# Side-chain changes in a minibinder against a bacterial DUF1499 protein

Target, a DUF1499 domain-containing protein: MKTFLAVSLAVLFVGCAGPRPARMGVTNGKFIPCLDSPNCVSSQTSDQSHGIEPLSYKGTPLEARARLLATIKGMTRANIVTEQEHYIHAEFTSAVFRFVDDAEFFIDDPQKVIHVRSAARLGYYDFGVNRKRMETIRQLFNNALP

Starting binder, 75 residues: NGPPKGLSPAERREALREEVFLATLRFMAFIAELGAEVIRLRREGRLEEADAVERAFDRSVRYLRDGLREYAASQ

Predicted structure:
């Protein structure tokens, strides 16, 4: 583990991006759980230190998906990596130092929510950036309502 | 980060300043983690690994300095 971290750090020639995680996505309706570090939030955990509320929507899942994509595309330094019917993965890159955080979204239409997970690739402390970004996305997503 | 509507140029500049401050804190904490790792590896006698992490520490300090200089020059 530590040796892998040291090797990964030696590859910081392109800033603090880090390698894209090998395991992401949804299996049986669930994201990969957050690791112990405080730089991850998820709507699918009861752990208050990592927990956040999912996004809520009305209408069809197609409308909710389109609204979410528009929200992400309107944000600075956002890159949509995966667009599937019920799953979206976006990378968010910080200014100057180019830390990359991965945001994942899973549309759970029976419950009319979009589950979210947002995590840093590198480091231990994110000083609340992943939580703040998800709350900003919630605000923008909700404000797009007619 | 945000919709085009609702942020003035001054508000966007302030939002960027806050973002850069948080990114700086994240990076300084990361550098401290590298330093702690060097110390741990040397205590364990893993000297080649410690040297590699120390080089990453040194590069990261220079990257921090250069990034802040570039940001300041852009203001």
């Amino acid at each position: 583990m530590k040796t892998f971290l040291a090797v990964s750090l030696a590859v910081l020639f392109v800033g603090c991006a880090g390698p894209r995680p090998a395991r992401m996505g949804v299996t049986n309706g669930k994201f990969i759980p957050c690791l112990d570090s405080p730089n991850c939030v998820s709507s699918q955990t009861s752990d208050q230190s990592h927990g956040i509320e999912p996004l809520s929507y009305k209408g069809t899942p197609l409308e909710a998906r389109a609204r979410l994509l528009a929200t992400i595309k309107g944000m600075t330094r956002a890159n949509i990596v995966t667009e599937q019917e019920h799953y979206i993965h976006a990378e968010f890159t910080s200014a100057v130092f180019r830390f990359v955080d991965d945001a994942e979204f899973f549309i759970d239409d029976p419950q009319k929510v979009i589950h979210v997970r947002s995590a840093a690739r590198l480091g231990y402390y994110d000083f609340g950036v992943n939580r703040k970004r998800m709350e900003t996305i919630r605000q923008l997503f909700n404000n797009a309502l007619p | 980060n945000g919709p085009p509507k609702g942020l003035s140029p001054a508000e966007r500049r302030e939002a960027l300043r806050e973002e850069v401050f948080l990114a700086t804190l994240r990076f300084m904490a990361f550098i401290a983690e590298l330093g702690a790792e060097v110390i741990r590896l040397r205590r364990e006698g893993r000297l080649e690994e410690a040297d590699a992490v120390e080089r990453a520490f040194d590069r990261s300090v220079r990257y921090l300095r250069d990034g802040l200089r570039e940001y300041a020059a852009s203001q």

The binder's two helices met the target's hydrophobic Val96, Phe97 and Phe99, and helix 1 also reached target Phe127 and Val129. The binder's N-terminal loop lay beside target Thr76. All structures and binding effects described here were computed, not measured.

## 1. G2H

Binder Gly2, in the N-terminal loop, grazed target Gly74 and Met75. The predicted verdict on G2H was essentially unchanged binding, so the starting design remained the current lead. His2 hydrogen-bonded to the target's Thr76 backbone and rested against Phe92, Thr93 and Arg133. Binder Pro3 and Lys5 also gained hydrogen bonds, to target Thr76 and Lys73 respectively, without evident benefit.

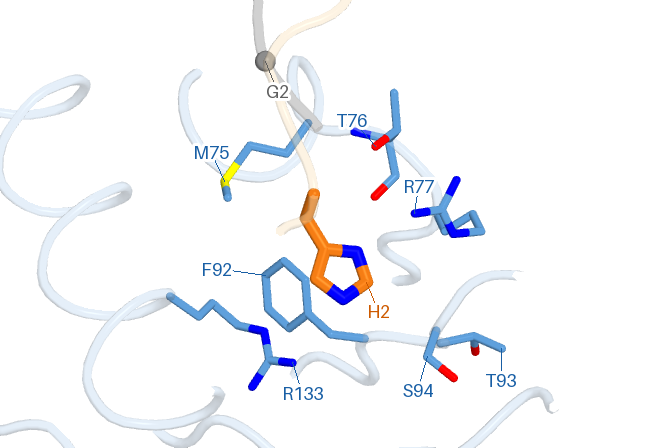
G2H near target Thr76, Phe92 and Arg133, with the old binder overlaid on the new pose (old residue gray, new orange, target blue). These views use one predicted model apiece and draw its polar contacts as dashes; some don't hold up in repeat predictions, and the text doesn't count them.

## 2. E49Q

Binder Glu49, in helix 2, had no lasting target contact. The E49Q variant's affinity was estimated to be close to that of the current lead. Glutamine was equally unengaged, suggesting that this charge mattered little, although binder Tyr63 lost contact with target Gly15.

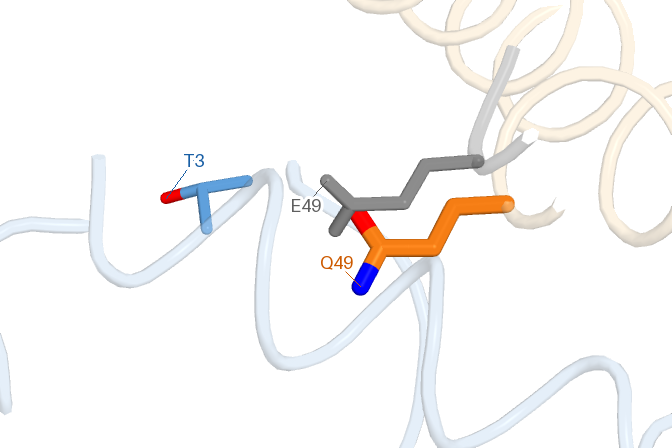
E49Q, shown with target Thr3.

## 3. P3F

Binder Pro3, in the N-terminal loop, rested against target Leu140. Calculations indicated that P3F favored complex formation, and it became the current lead. Phe3 lay against target Thr76 and hydrogen-bonded to it through its backbone, while binder Asn1 gained a hydrogen bond to the target's Phe92 backbone and contact with Thr93 and Ser94. Removing proline's constraint may have helped the whole loop settle. Bonding to Thr76 was probably insufficient alone, since G2H had produced it too.

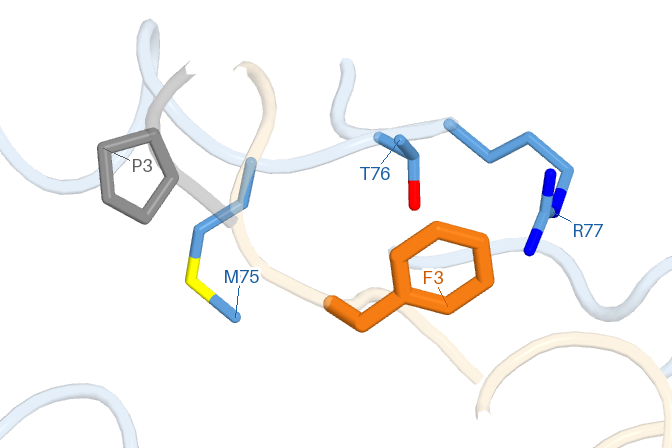
P3F beside target Met75, Thr76 and Arg77, with the old binder overlaid on the new pose.

## 4. A23E

Binder Ala23, in helix 1, only brushed target Ser94, Ala95, Phe97 and Phe99. With A23E on the binder, predicted binding went up, and the change joined P3F in the current lead. Glu23 fitted against target Ser94, Val96 and Phe97, hydrogen-bonding to Ser94 and the backbone of Ala95, Val96 and Phe97. Binder Phe30 also gained contact with target Gly123. The carboxylate probably suited this hydrophobic target loop because its backbone NH groups offered hydrogen bonds that alanine's side chain could not accept.

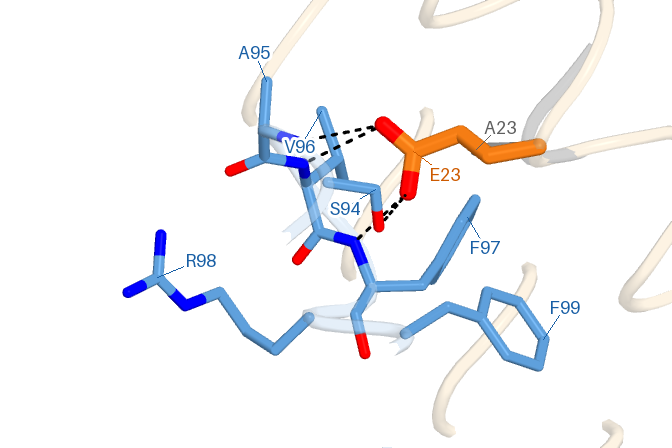
A23E beside the target stretch from Ser94 to Phe99.

## 5. Y63R

Binder Tyr63, in helix 2, lay against target Cys16 and Phe97. With Y63R included, the binder was expected to track the current lead closely. Arginine merely skimmed target Gly15, Val96 and Phe97, so the ring's packing appeared dispensable.

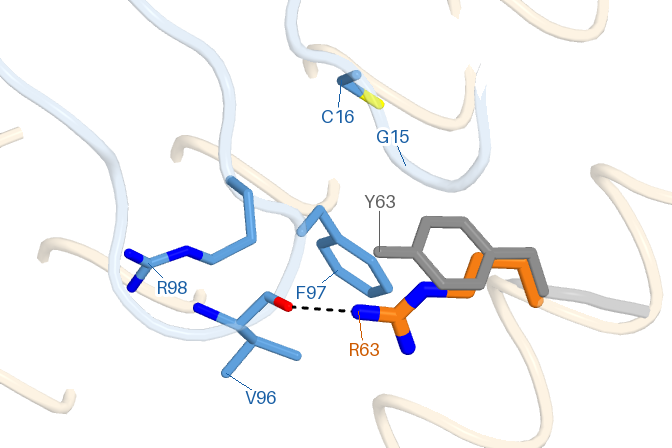
Y63R near target Gly15, Cys16, Val96 and Phe97.

## 6. R46E

Binder Arg46, in the loop between the helices, made no persistent target contact. The computed verdict on R46E was little change in binding. Glutamate found no partner either, which likely explains why reversing the charge was tolerated.

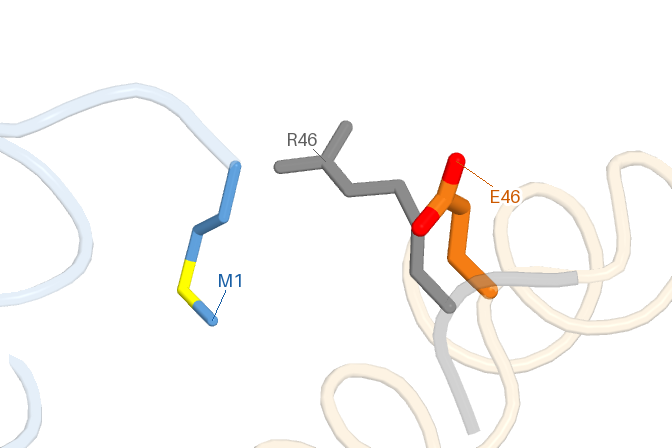
R46E, shown with target Met1.

## 7. S60D

Binder Ser60, in helix 2, lightly touched target Leu12. The S60D variant's estimated affinity was near the current lead's. Aspartate held no steady contact, and the serine had probably contributed little.

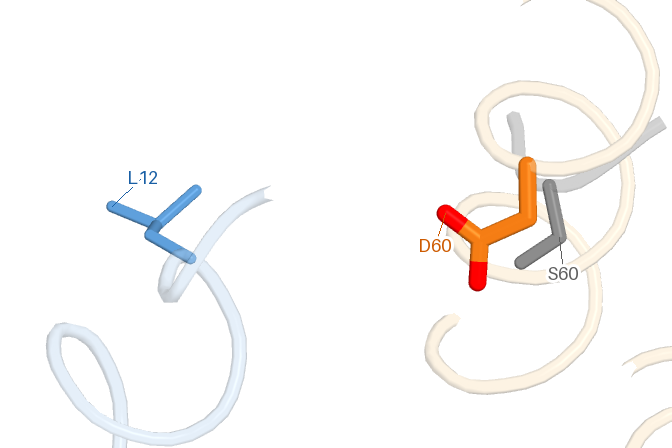
S60D, shown with target Leu12.

## 8. R59F

Binder Arg59, in helix 2, had no stable partner on the target. Calculations indicated that R59F was neutral toward complex formation. Phe59 met target Phe13 and Val14, and binder Phe30 also reached Phe13. However, binder Arg26 and Phe27 lost contact with target Phe127 and Cys16 respectively, perhaps cancelling the gains.

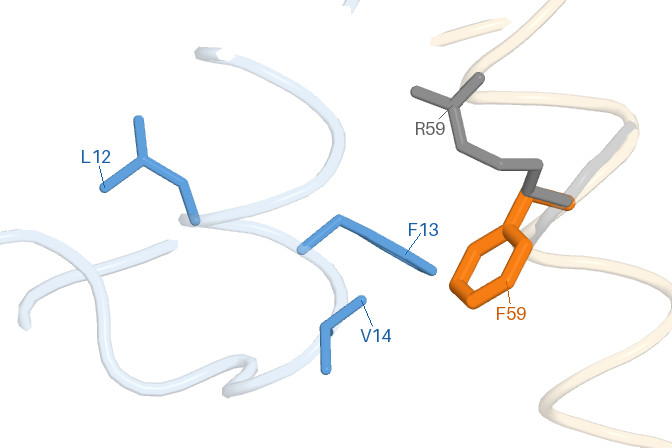
R59F beside target Leu12, Phe13 and Val14.

## 9. E37W

Binder Glu37, in helix 1, leaned on target Leu5. E37W left modelled binding flat against the current lead. Tryptophan touched the same leucine, while binder Phe30 lost contact with target Gly123. The larger side chain apparently found nothing more to grip.

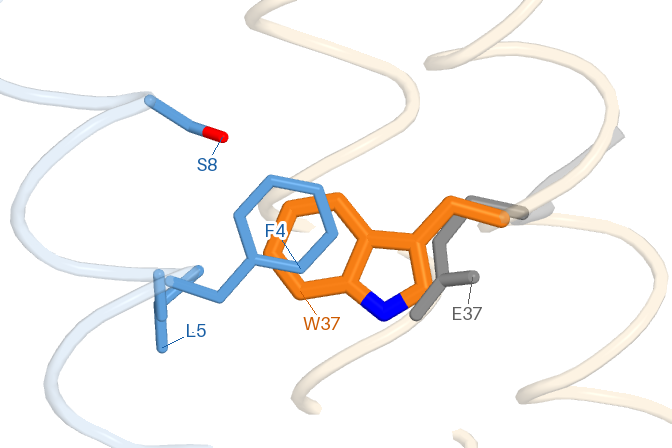
E37W near target Phe4, Leu5 and Ser8.

## 10. F27A

Binder Phe27, in helix 1, sat against target Cys16, Phe97 and Phe99. A binder carrying F27A was predicted to keep pace with the current lead. Alanine lost the cysteine but still touched both phenylalanines, which may have been enough.

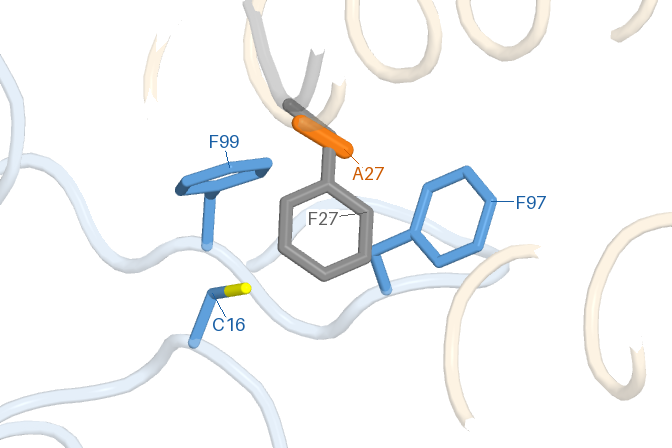
F27A among target Cys16, Phe97 and Phe99.

## 11. A52V

Binder Ala52, in helix 2, just reached target Leu9. The verdict on A52V was about the same predicted binding. Valine made fuller contact with that leucine, but the added hydrophobic surface was perhaps too small to matter.

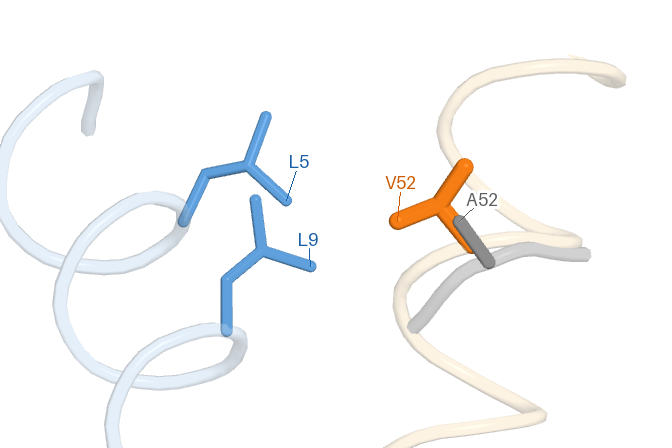
A52V near target Leu5 and Leu9.

## 12. L64Y

Binder Leu64, in helix 2, nestled against target Phe97. The L64Y variant's affinity was estimated to be lower than the current lead's. Tyrosine kept that contact, but binder Tyr63 lost target Phe97 and binder Phe27 lost target Cys16. The larger, more polar ring probably disturbed the surrounding packing.

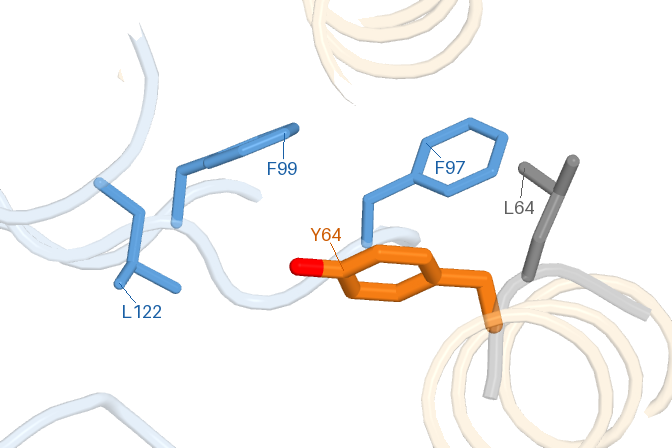
L64Y near target Phe97, Phe99 and Leu122, with the old binder overlaid on the new pose.

## 13. T24W

Binder Thr24, in helix 1, made glancing contact with target Phe97. Calculations indicated that T24W strongly disfavored complex formation. Tryptophan pressed against Phe97, but binder Leu68 and Tyr71 lost their hold on target Phe97 and Val96 respectively. Its bulk likely wedged helix 2 away from this target loop.

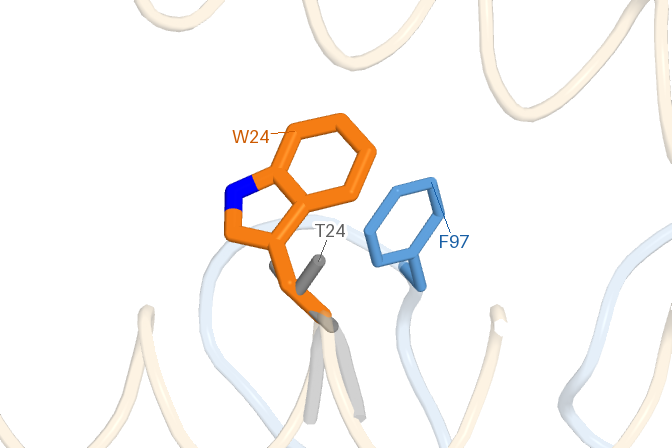
T24W beside target Phe97.

## 14. L22R

Binder Leu22, in helix 1, touched target Val129. With L22R, computed binding stayed level with the current lead. Arginine kept that contact and hydrogen-bonded to the target's Phe127 backbone. Binder Val53 reached target Leu5, and binder Arg26 no longer sat near the like-charged target Arg133. Binder Glu33 lost target Gly123 and Tyr124, possibly offsetting these gains.

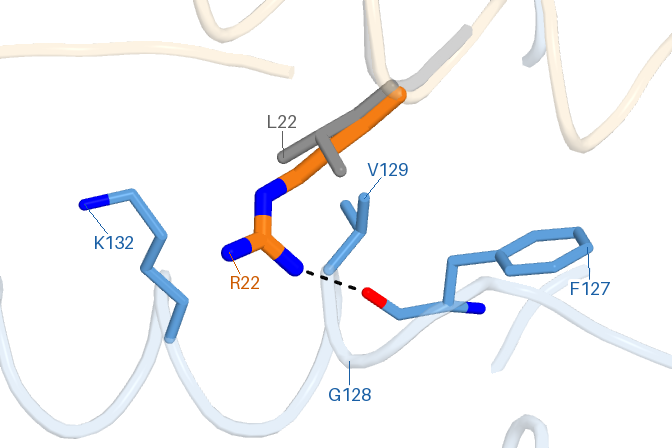
L22R near target Phe127, Val129 and Lys132.

## 15. L22I

L22I replaced the same binder leucine, beside target Val129, with its beta-branched isomer. With this change, the binder was expected to roughly match the current lead. Isoleucine lost Val129 and only grazed target Asp126 and Phe127. Together with L22R, this suggested a permissive position.

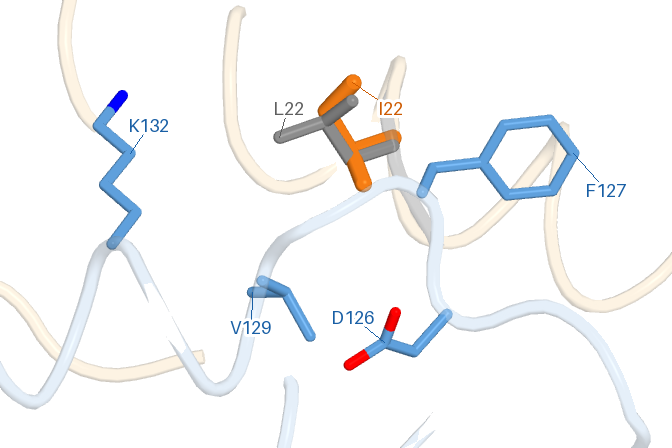
L22I near target Asp126, Phe127 and Val129.

## 16. E18R

Binder Glu18, in helix 1, formed a salt bridge with target Lys132. The modelled verdict on E18R was essentially unchanged binding. Arginine made no lasting contact, so the bridge was probably worth little, as is common when water competes for the charges.

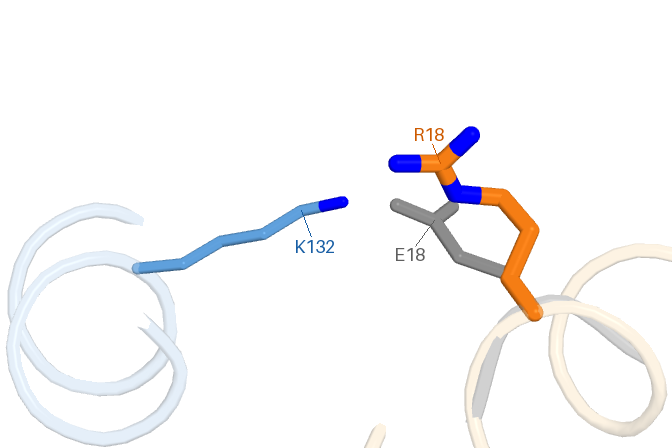
E18R, shown with target Lys132.

## 17. F3L

Binder Phe3 engaged target Thr76 through both packing and backbone hydrogen bonds. The F3L variant's affinity was estimated to be similar to the current lead's. Leucine kept the hydrogen bonds without the packing, suggesting that P3F had helped more by removing proline than by adding a ring.

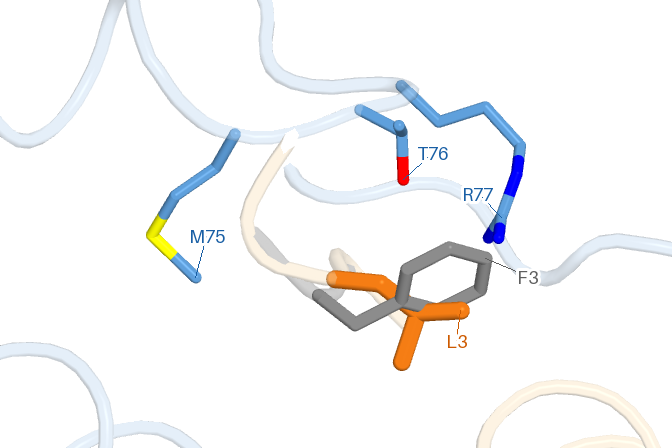
F3L beside target Met75, Thr76 and Arg77.

## 18. R46F

R46F put an aromatic ring in place of the binder's unengaged loop residue Arg46. Calculations indicated that it was neutral toward complex formation. Phenylalanine reached target Met1, but given that R46E was also neutral, the position seemed peripheral.

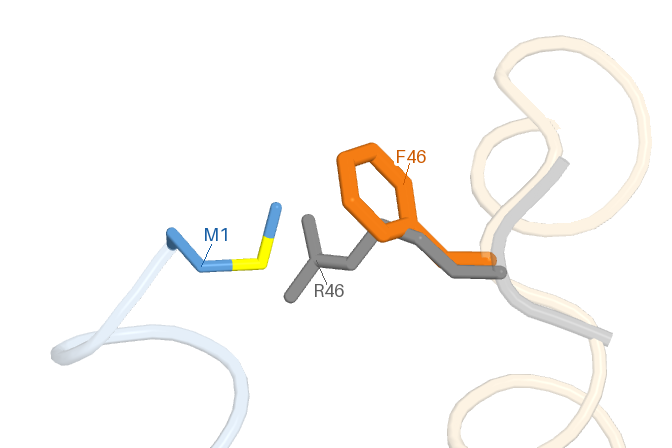
R46F beside target Met1.

## The best design and what the target wants

Only P3F/A23E was carried forward, giving a confidently modelled interface and far better predicted binding than the starting design.

Final binder: NGFPKGLSPAERREALREEVFLETLRFMAFIAELGAEVIRLRREGRLEEADAVERAFDRSVRYLRDGLREYAASQ

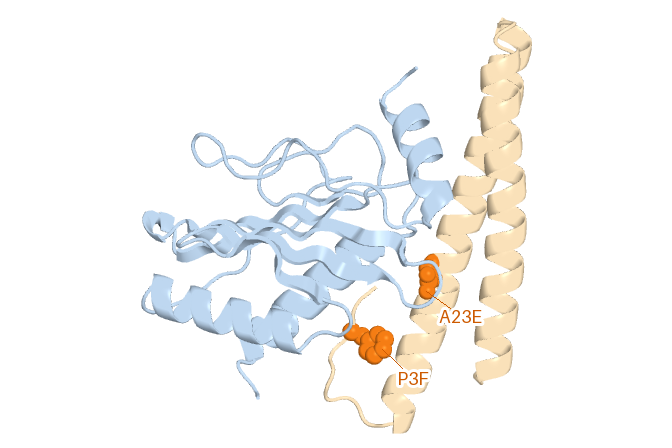
The final complex, with the target pale blue, the binder pale orange and the P3F/A23E side chains as orange spheres.

The predictions favor glutamate at binder position 23, hydrogen-bonding to target Ser94 and the backbone from Ala95 to Phe97. At binder position 3, they favor phenylalanine or leucine over proline, with the backbone paired to target Thr76.

Around these, binder Val20, Leu64, Leu68 and Tyr71 supplied hydrophobic cover for target Val96 and Phe97. Binder Leu25 and Ala29 met target Phe127, while binder Glu19 and Arg26 formed salt bridges with target Arg77 and Asp101. Of these binder residues only Leu64 was varied, so the others' importance is inferred from contacts.

The predictions disfavor added bulk near target Phe97, preferring leucine to tyrosine at binder position 64 and, especially, threonine to tryptophan at 24. Binder positions 18, 22, 27 and 63 tolerated the changes tried, and neither altered charges nor extra hydrophobic contacts at the periphery improved predicted binding.